A binder for this site on KdsC, the bacterial 3-deoxy-D-manno-octulosonate 8-phosphate phosphatase, faces a mixed chemical problem. The largely helical surface places leucine, alanine and proline among lysines and acidic residues, so nonpolar groups must be covered with charged ones close by.

Target sequence: MNSQLDRNEIVSRAKKIKLVLTDNDGVLTDTGVYYSDAGEIMKRFSIRDGMGVERLRDCGIETGIMSGEISGSIKTRADKLTIKYLYLGIKDKPKKLLEILAKTDFKLEEIAYIGDDYNDLDVINTVNQKGLTAAPQDAMPKIIDAVIYRCKTNGGQGAFRDFAEWIIAHRY

Starting binder sequence: MDEREEEFEEAFEEFLDALYDFMLFVSRYKNEKGSKSYREETKKQYEDLKKTLKELKEEYPDLNISDNLAEIIDLFEKEAQ

Predicted starting complex, target first:
Amino acid sequence: MNSQLDRNEIVSRAKKIKLVLTDNDGVLTDTGVYYSDAGEIMKRFSIRDGMGVERLRDCGIETGIMSGEISGSIKTRADKLTIKYLYLGIKDKPKKLLEILAKTDFKLEEIAYIGDDYNDLDVINTVNQKGLTAAPQDAMPKIIDAVIYRCKTNGGQGAFRDFAEWIIAHRY
Amino acid sequence: MDEREEEFEEAFEEFLDALYDFMLFVSRYKNEKGSKSYREETKKQYEDLKKTLKELKEEYPDLNISDNLAEIIDLFEKEAQ
Repeated sequence: MNSQLDRNEIVSRAKKIKLVLTDNDGVLTDTGVYYSDAGEIMKRFSIRDGMGVERLRDCGIETGIMSGEISGSIKTRADKLTIKYLYLGIKDKPKKLLEILAKTDFKLEEIAYIGDDYNDLDVINTVNQKGLTAAPQDAMPKIIDAVIYRCKTNGGQGAFRDFAEWIIAHRY
Repeated sequence: MDEREEEFEEAFEEFLDALYDFMLFVSRYKNEKGSKSYREETKKQYEDLKKTLKELKEEYPDLNISDNLAEIIDLFEKEAQ
């Protein structure tokens, strides 16, 4: 139900967005990891998504990363992109969203969220009340069914940028 | 962290747990809207959450807890109606 908004409502919501929160694995990256004898060694990020962060910033929209993992590669990527809102090691994403809203000036209506897996569902349902949500093309079926915007690209292949451009396009 | 800061973090964590439980209750049992037990439970949780949030803001005024959580509590109570 909430995933089927008319265009006027989407435009109204897009004009209010000030922060896009994203999952990392499966959105900013694909679902692959590189392993060696020493364990996981690197993640791959899309250059297109990096430009998405800058495009949003030019419109006064910040980016934040919400991940259950603590990873040096996520920190390094966020630093390169000057991402100010970095939330790693999250045990409970919906609760972290509430904490963010309590401790920042962002209102629920100013939040957009993109996620790909079942641990994103409660965040998506909360943000759908007043904000905007999306999923990469290759997200889990329940997530695709729940979001307002279904990206045309896969995670790690520009899905974040796709959502960013969709938000920007609807602000006019 | 000092003892006052630890007391706040514990109380705030408990509050966030209760708020999240309320949001889940409203969402997962929405097909029971209109029942007396659903209305009584949502009203009780709503009132408890509003009271607790008010007490936290009064006890820790220097922490500037945002009005956003009060708005979320109100939003989900409206959804439960």

All structures and outcomes here were predicted by computation, and none was tested in the laboratory. Each candidate was made from, and compared with, the best design so far, called the reference. Positions up to 81 refer to the minibinder, and those from 92 upward to the target.

## Candidate 1: F12Y+E13P

Benchmarked against the reference, F12Y+E13P ranked lower for predicted binding. In helix 1, F12 had rested against target A102 and K103, whereas Y12 only grazed A102. P13 gave up the salt bridge to target K95, and proline also lacks the amide hydrogen that a helix needs. A new bridge from R28 to target D122 evidently did not compensate.

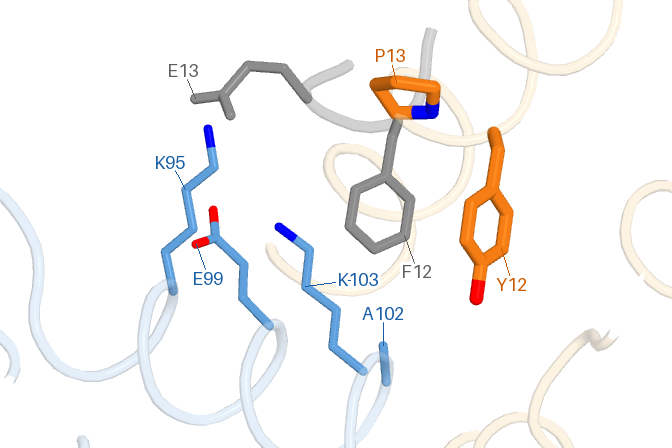
F12Y+E13P near target K95, E99, A102 and K103, with old side chains gray, new ones orange and target residues blue. Dashes in these pictures mark polar contacts in a single prediction; the description keeps to bonds found in a majority of the models.

## Candidate 2: L19F

L19F was likely a setback. Both side chains met target L98 from helix 1, but with phenylalanine present, M23 lost contact with target T126. The larger ring may have disturbed its neighbor's packing.

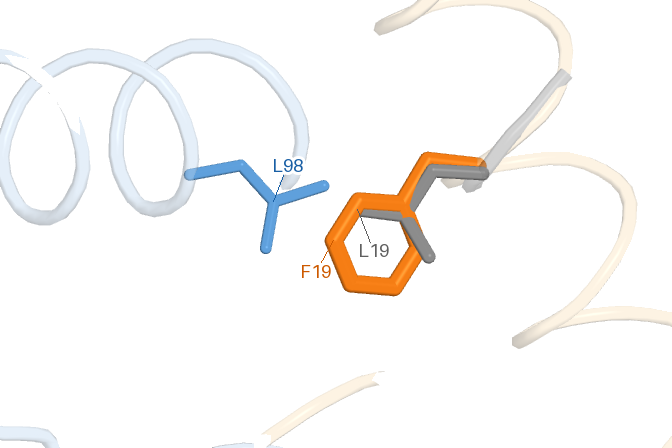
L19F beside target L98.

## Candidate 3: Y20F+S66D

Y20F+S66D made predicted binding weaker. F20, in helix 1, still lay against target P94 but could not hydrogen-bond to D122. In the loop, D66 kept the backbone hydrogen bond to target A102 while bringing a negative charge near D105. Either the lost bond or the repulsion could have been responsible.

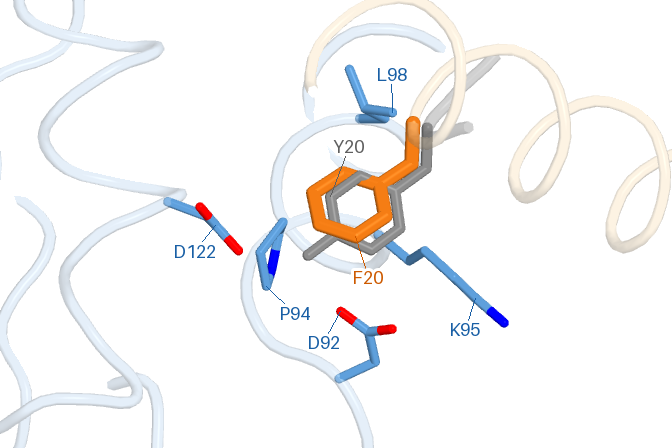
Y20F with target P94, D122 and nearby residues.

## Candidate 4: Y20L

The Y20L variant ranked above the reference for predicted binding and replaced it. L20 kept the contact with target P94 and gave up the hydrogen bond to D122, against which binder L24 now settled. That bond was therefore dispensable, and a compact aliphatic group appeared to fit better here than a ring.

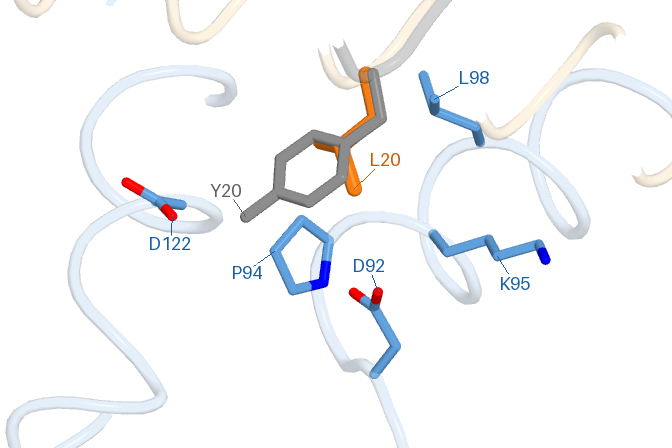
Y20L with target P94, K95, L98 and D122.

## Candidate 5: N64H

N64H was likely a wash and was not retained. Loop residue N64 had no stable target contact, and histidine only brushed A102, K103 and D105, apparently too lightly to matter.

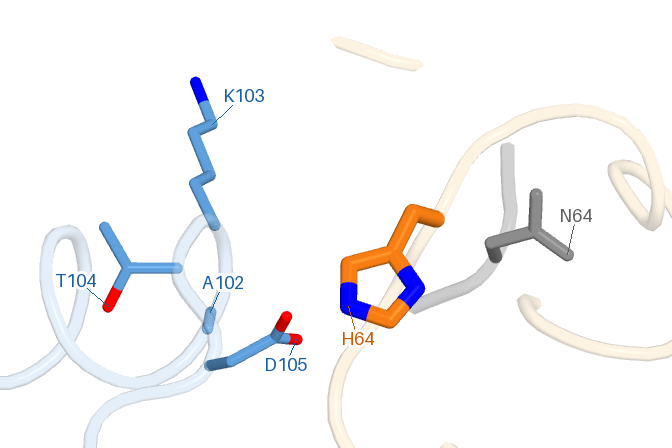
N64H near target A102, K103 and D105.

## Candidate 6: L16P+R28N

L16P+R28N made predicted binding much weaker, and no reliable bound arrangement emerged. L16 had lain against target K95 and E99, while R28, also in helix 1, had no lasting partner. Proline within the contacting helix was the more plausible cause, although it was not tested alone.

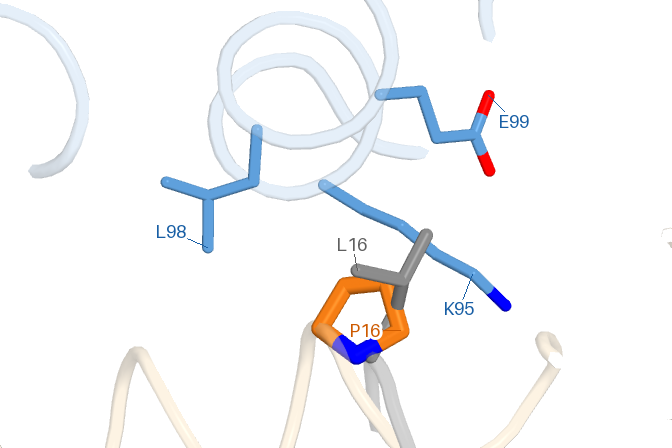
L16P with target K95, L98 and E99.

## Candidate 7: L16W+L20F

Against the reference, L16W+L20F ranked far lower for predicted binding. The binder could not be placed with confidence, leaving no new contacts to interpret. The two leucines had covered target P94, K95 and E99, and aromatic rings one helical turn apart may have crowded that surface.

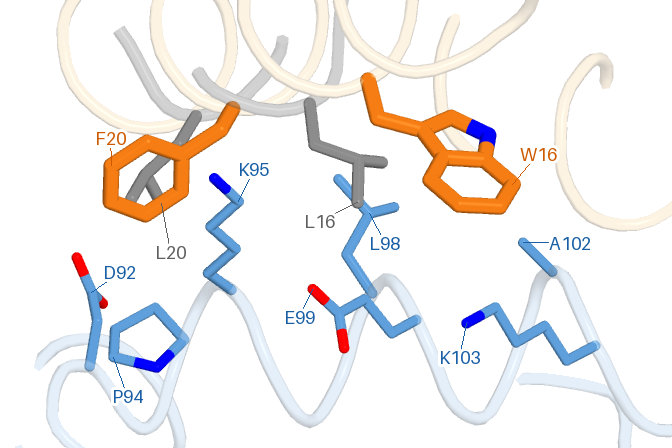
L16W+L20F with target P94, K95, L98 and E99.

## Candidate 8: N68R

N68R was likely a step back. From helix 3, N68 had hydrogen-bonded to the backbone of target L101 and F106. Arginine touched both residues and K107 but made neither bond, and the salt bridge from E71 to target K107 disappeared. Although N64 gained a bond to the target K103 backbone, the short amide seemed better suited here than a long cation.

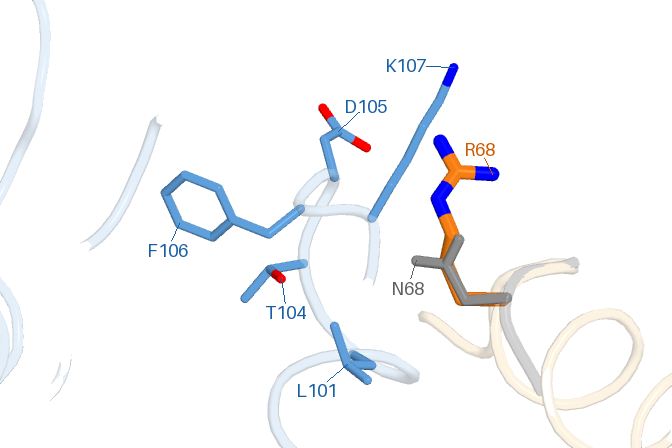
N68R beside target L101, F106 and K107.

## Candidate 9: E13D+F76Y

E13D+F76Y made predicted binding stronger and became the reference. The shorter D13 preserved the salt bridge to target K95 without the close approach to E99, which plausibly eased repulsion. In helix 3, Y76 touched target T126 and Q129 more lightly than phenylalanine had. Elsewhere, L20 reached target K95 and L98, and S66 bonded to the L101 backbone, while L24 and I72 lost some packing. Neither edit could be credited separately.

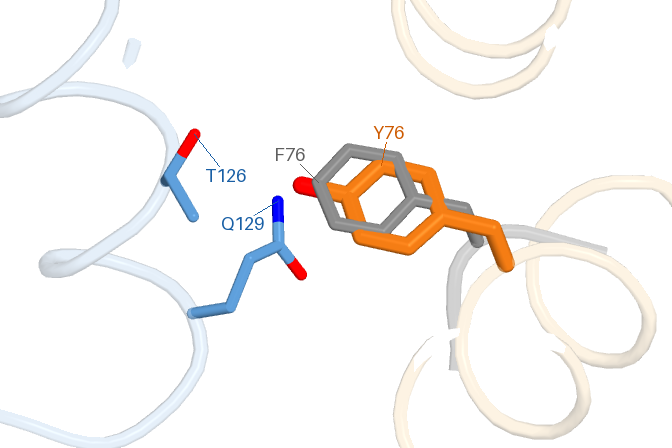
F76Y near target T126 and Q129.

## Candidate 10: F12E+L75F

The F12E+L75F variant ranked far below the reference for predicted binding. E12 exchanged nonpolar contact with target A102 and K103 for a salt bridge to K103. F75, in helix 3, met target Q129 and K130 as leucine had, but L69 lost L98, and D13 moved near E99. Salt bridges, including one from R28 to target D122, were perhaps poor substitutes for the lost packing.

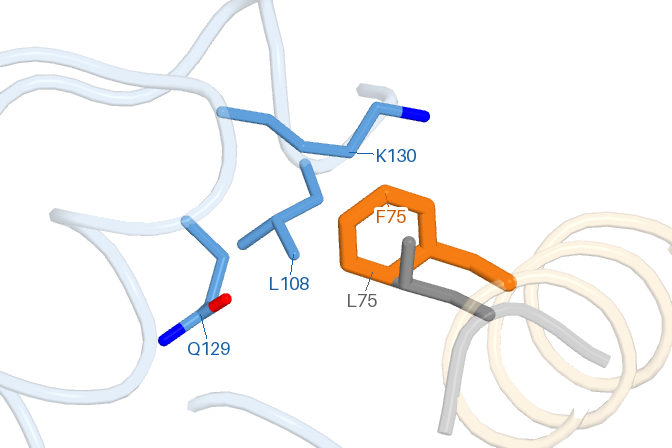
L75F with target L108, Q129 and K130.

## Candidate 11: D13L+L16W

D13L+L16W was likely a major setback. L13 made no stable contact, and W16 lay against target L98, E99 and A102 rather than K95. The binder shifted, losing the salt bridges from both positions 13 and 17 to target K95, along with the contact between L20 and target L98. Removing a charge and adding bulk could each have contributed.

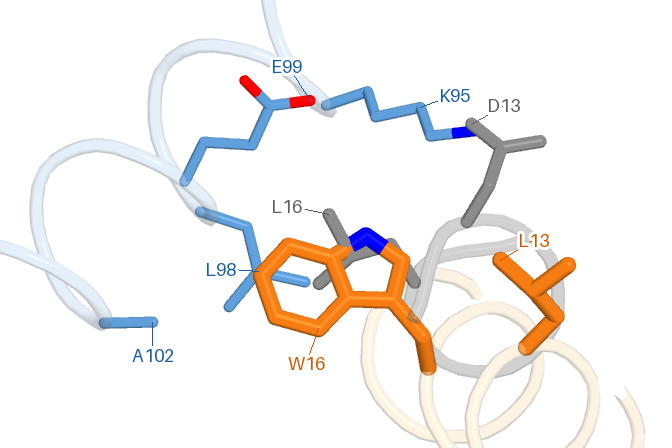
D13L+L16W with target K95, L98, E99 and A102.

## Candidate 12: L19M+M23Q

L19M+M23Q greatly weakened predicted binding. M19 still met target L98, but Q23, a turn further along helix 1, lost the methionine's contact with L98 and scarcely reached T126. A polar amide was probably a poor cover for that leucine, though the edits were not separated.

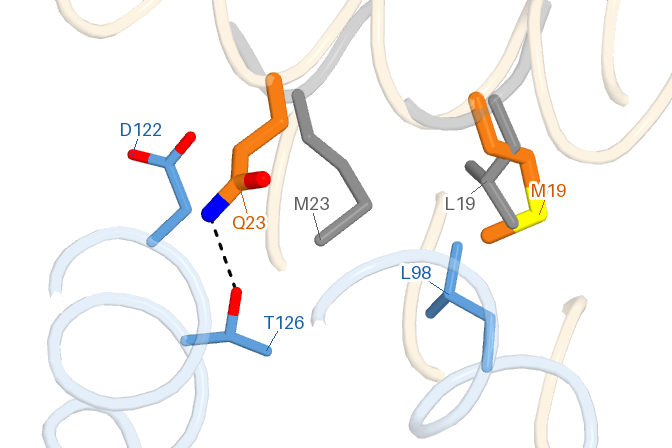
L19M+M23Q with target L98, D122 and T126.

## Candidate 13: E9D+L16F

Compared with the reference, E9D+L16F ranked much lower for predicted binding and yielded no dependable complex. E9, in helix 1, had formed a salt bridge with target K103. Aspartate may have been too short to keep it, or F16 may have fitted poorly against target K95 and E99.

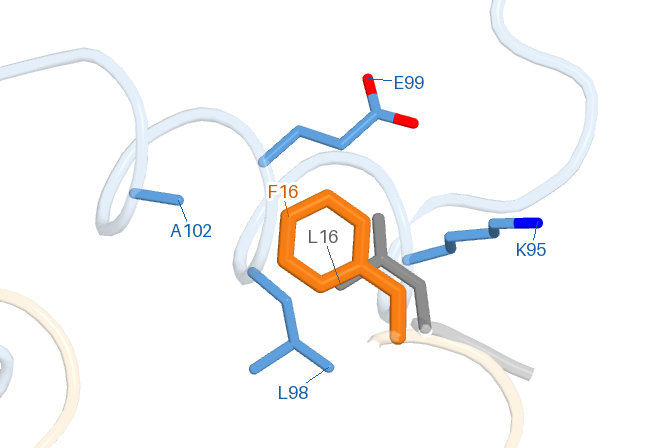
L16F with target K95, L98, E99 and A102.

## Candidate 14: L16R+S66I

L16R+S66I was likely a large step back, with the binder's position left unresolved. Arginine would put a positive charge where leucine had met target K95. Isoleucine lacks the hydroxyl with which S66 presumably bonded to the target L101 backbone. Both explanations remained conjecture.

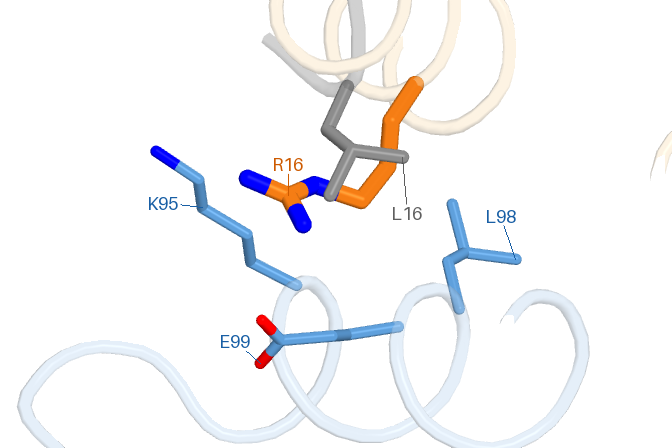
L16R with target K95, L98 and E99.

## Candidate 15: L69E+E71G

L69E+E71G made predicted binding far weaker. L69 had covered target L98 and A102 from helix 3, whereas glutamate left L98 and hydrogen-bonded to the A102 backbone. G71 lost the salt bridge to target K107 and may have loosened the helix. S66 also lost both its hydrogen bonds to the target, suggesting that the disruption extended into the loop.

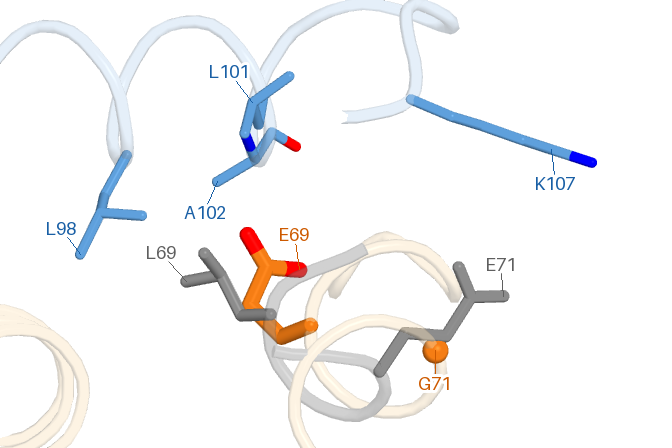
L69E+E71G with target L98, L101, A102 and K107.

## Candidate 16: F12L+I72V

F12L+I72V ranked higher than the reference for predicted binding and was kept. L12 touched target A102 and K103 more lightly than phenylalanine had, and V72, in helix 3, only skimmed L98 and L101, as isoleucine had. N68 gained a hydrogen bond to the target T104 backbone. The smaller side chains may have let the binder seat better, but the contacts did not establish this.

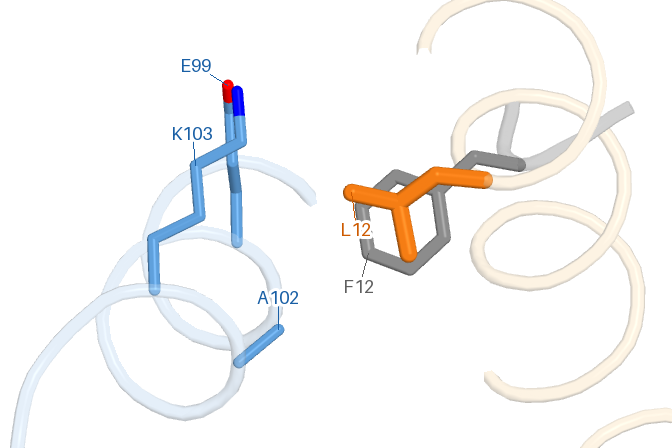
F12L near target E99, A102 and K103.

## The resulting design

The best design carried F12L+E13D+Y20L+I72V+F76Y. It ranked far above the start for predicted binding, and its interface was modelled with confidence.

Final binder sequence: MDEREEEFEEALDEFLDALLDFMLFVSRYKNEKGSKSYREETKKQYEDLKKTLKELKEEYPDLNISDNLAEVIDLYEKEAQ

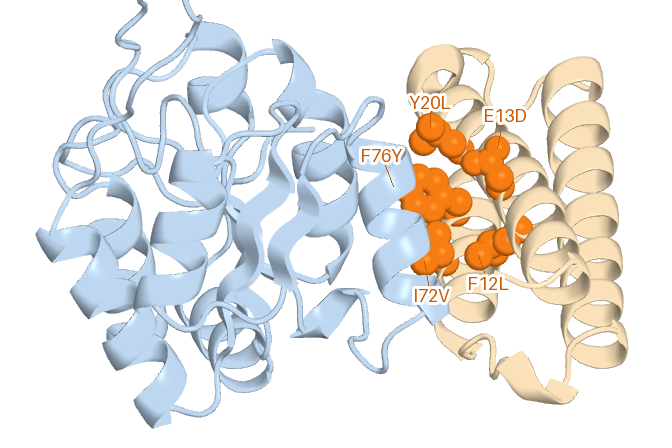
The whole final complex, with the target pale blue, the binder pale orange and side chains that differ from the start as orange spheres.

The predictions favored flexible, nonpolar side chains around target L98, supplied by binder L16, L19, L20, M23 and L69. Every candidate that replaced L16 fared far worse, although each carried a second edit. Along the edges, binder L75 and Y76 met target Q129, and the smaller L12 and V72 were favored as a pair.

The preferred polar contacts were acids facing target lysines, with binder D13 and D17 at K95 and E9 at K103, together with short hydrogen-bonding residues facing the target backbone. Binder S66 bonded to target L101 and A102, and N68 to L101, T104 and F106.

The predictions argued against aromatic rings at binder positions 19 and 20 and arginine at 68. Less certainly, because the edits were paired, they discouraged proline in helix 1, bulk or charge at 16, polar replacements at 12, 23 and 69, and acids brought close to target E99 or D105.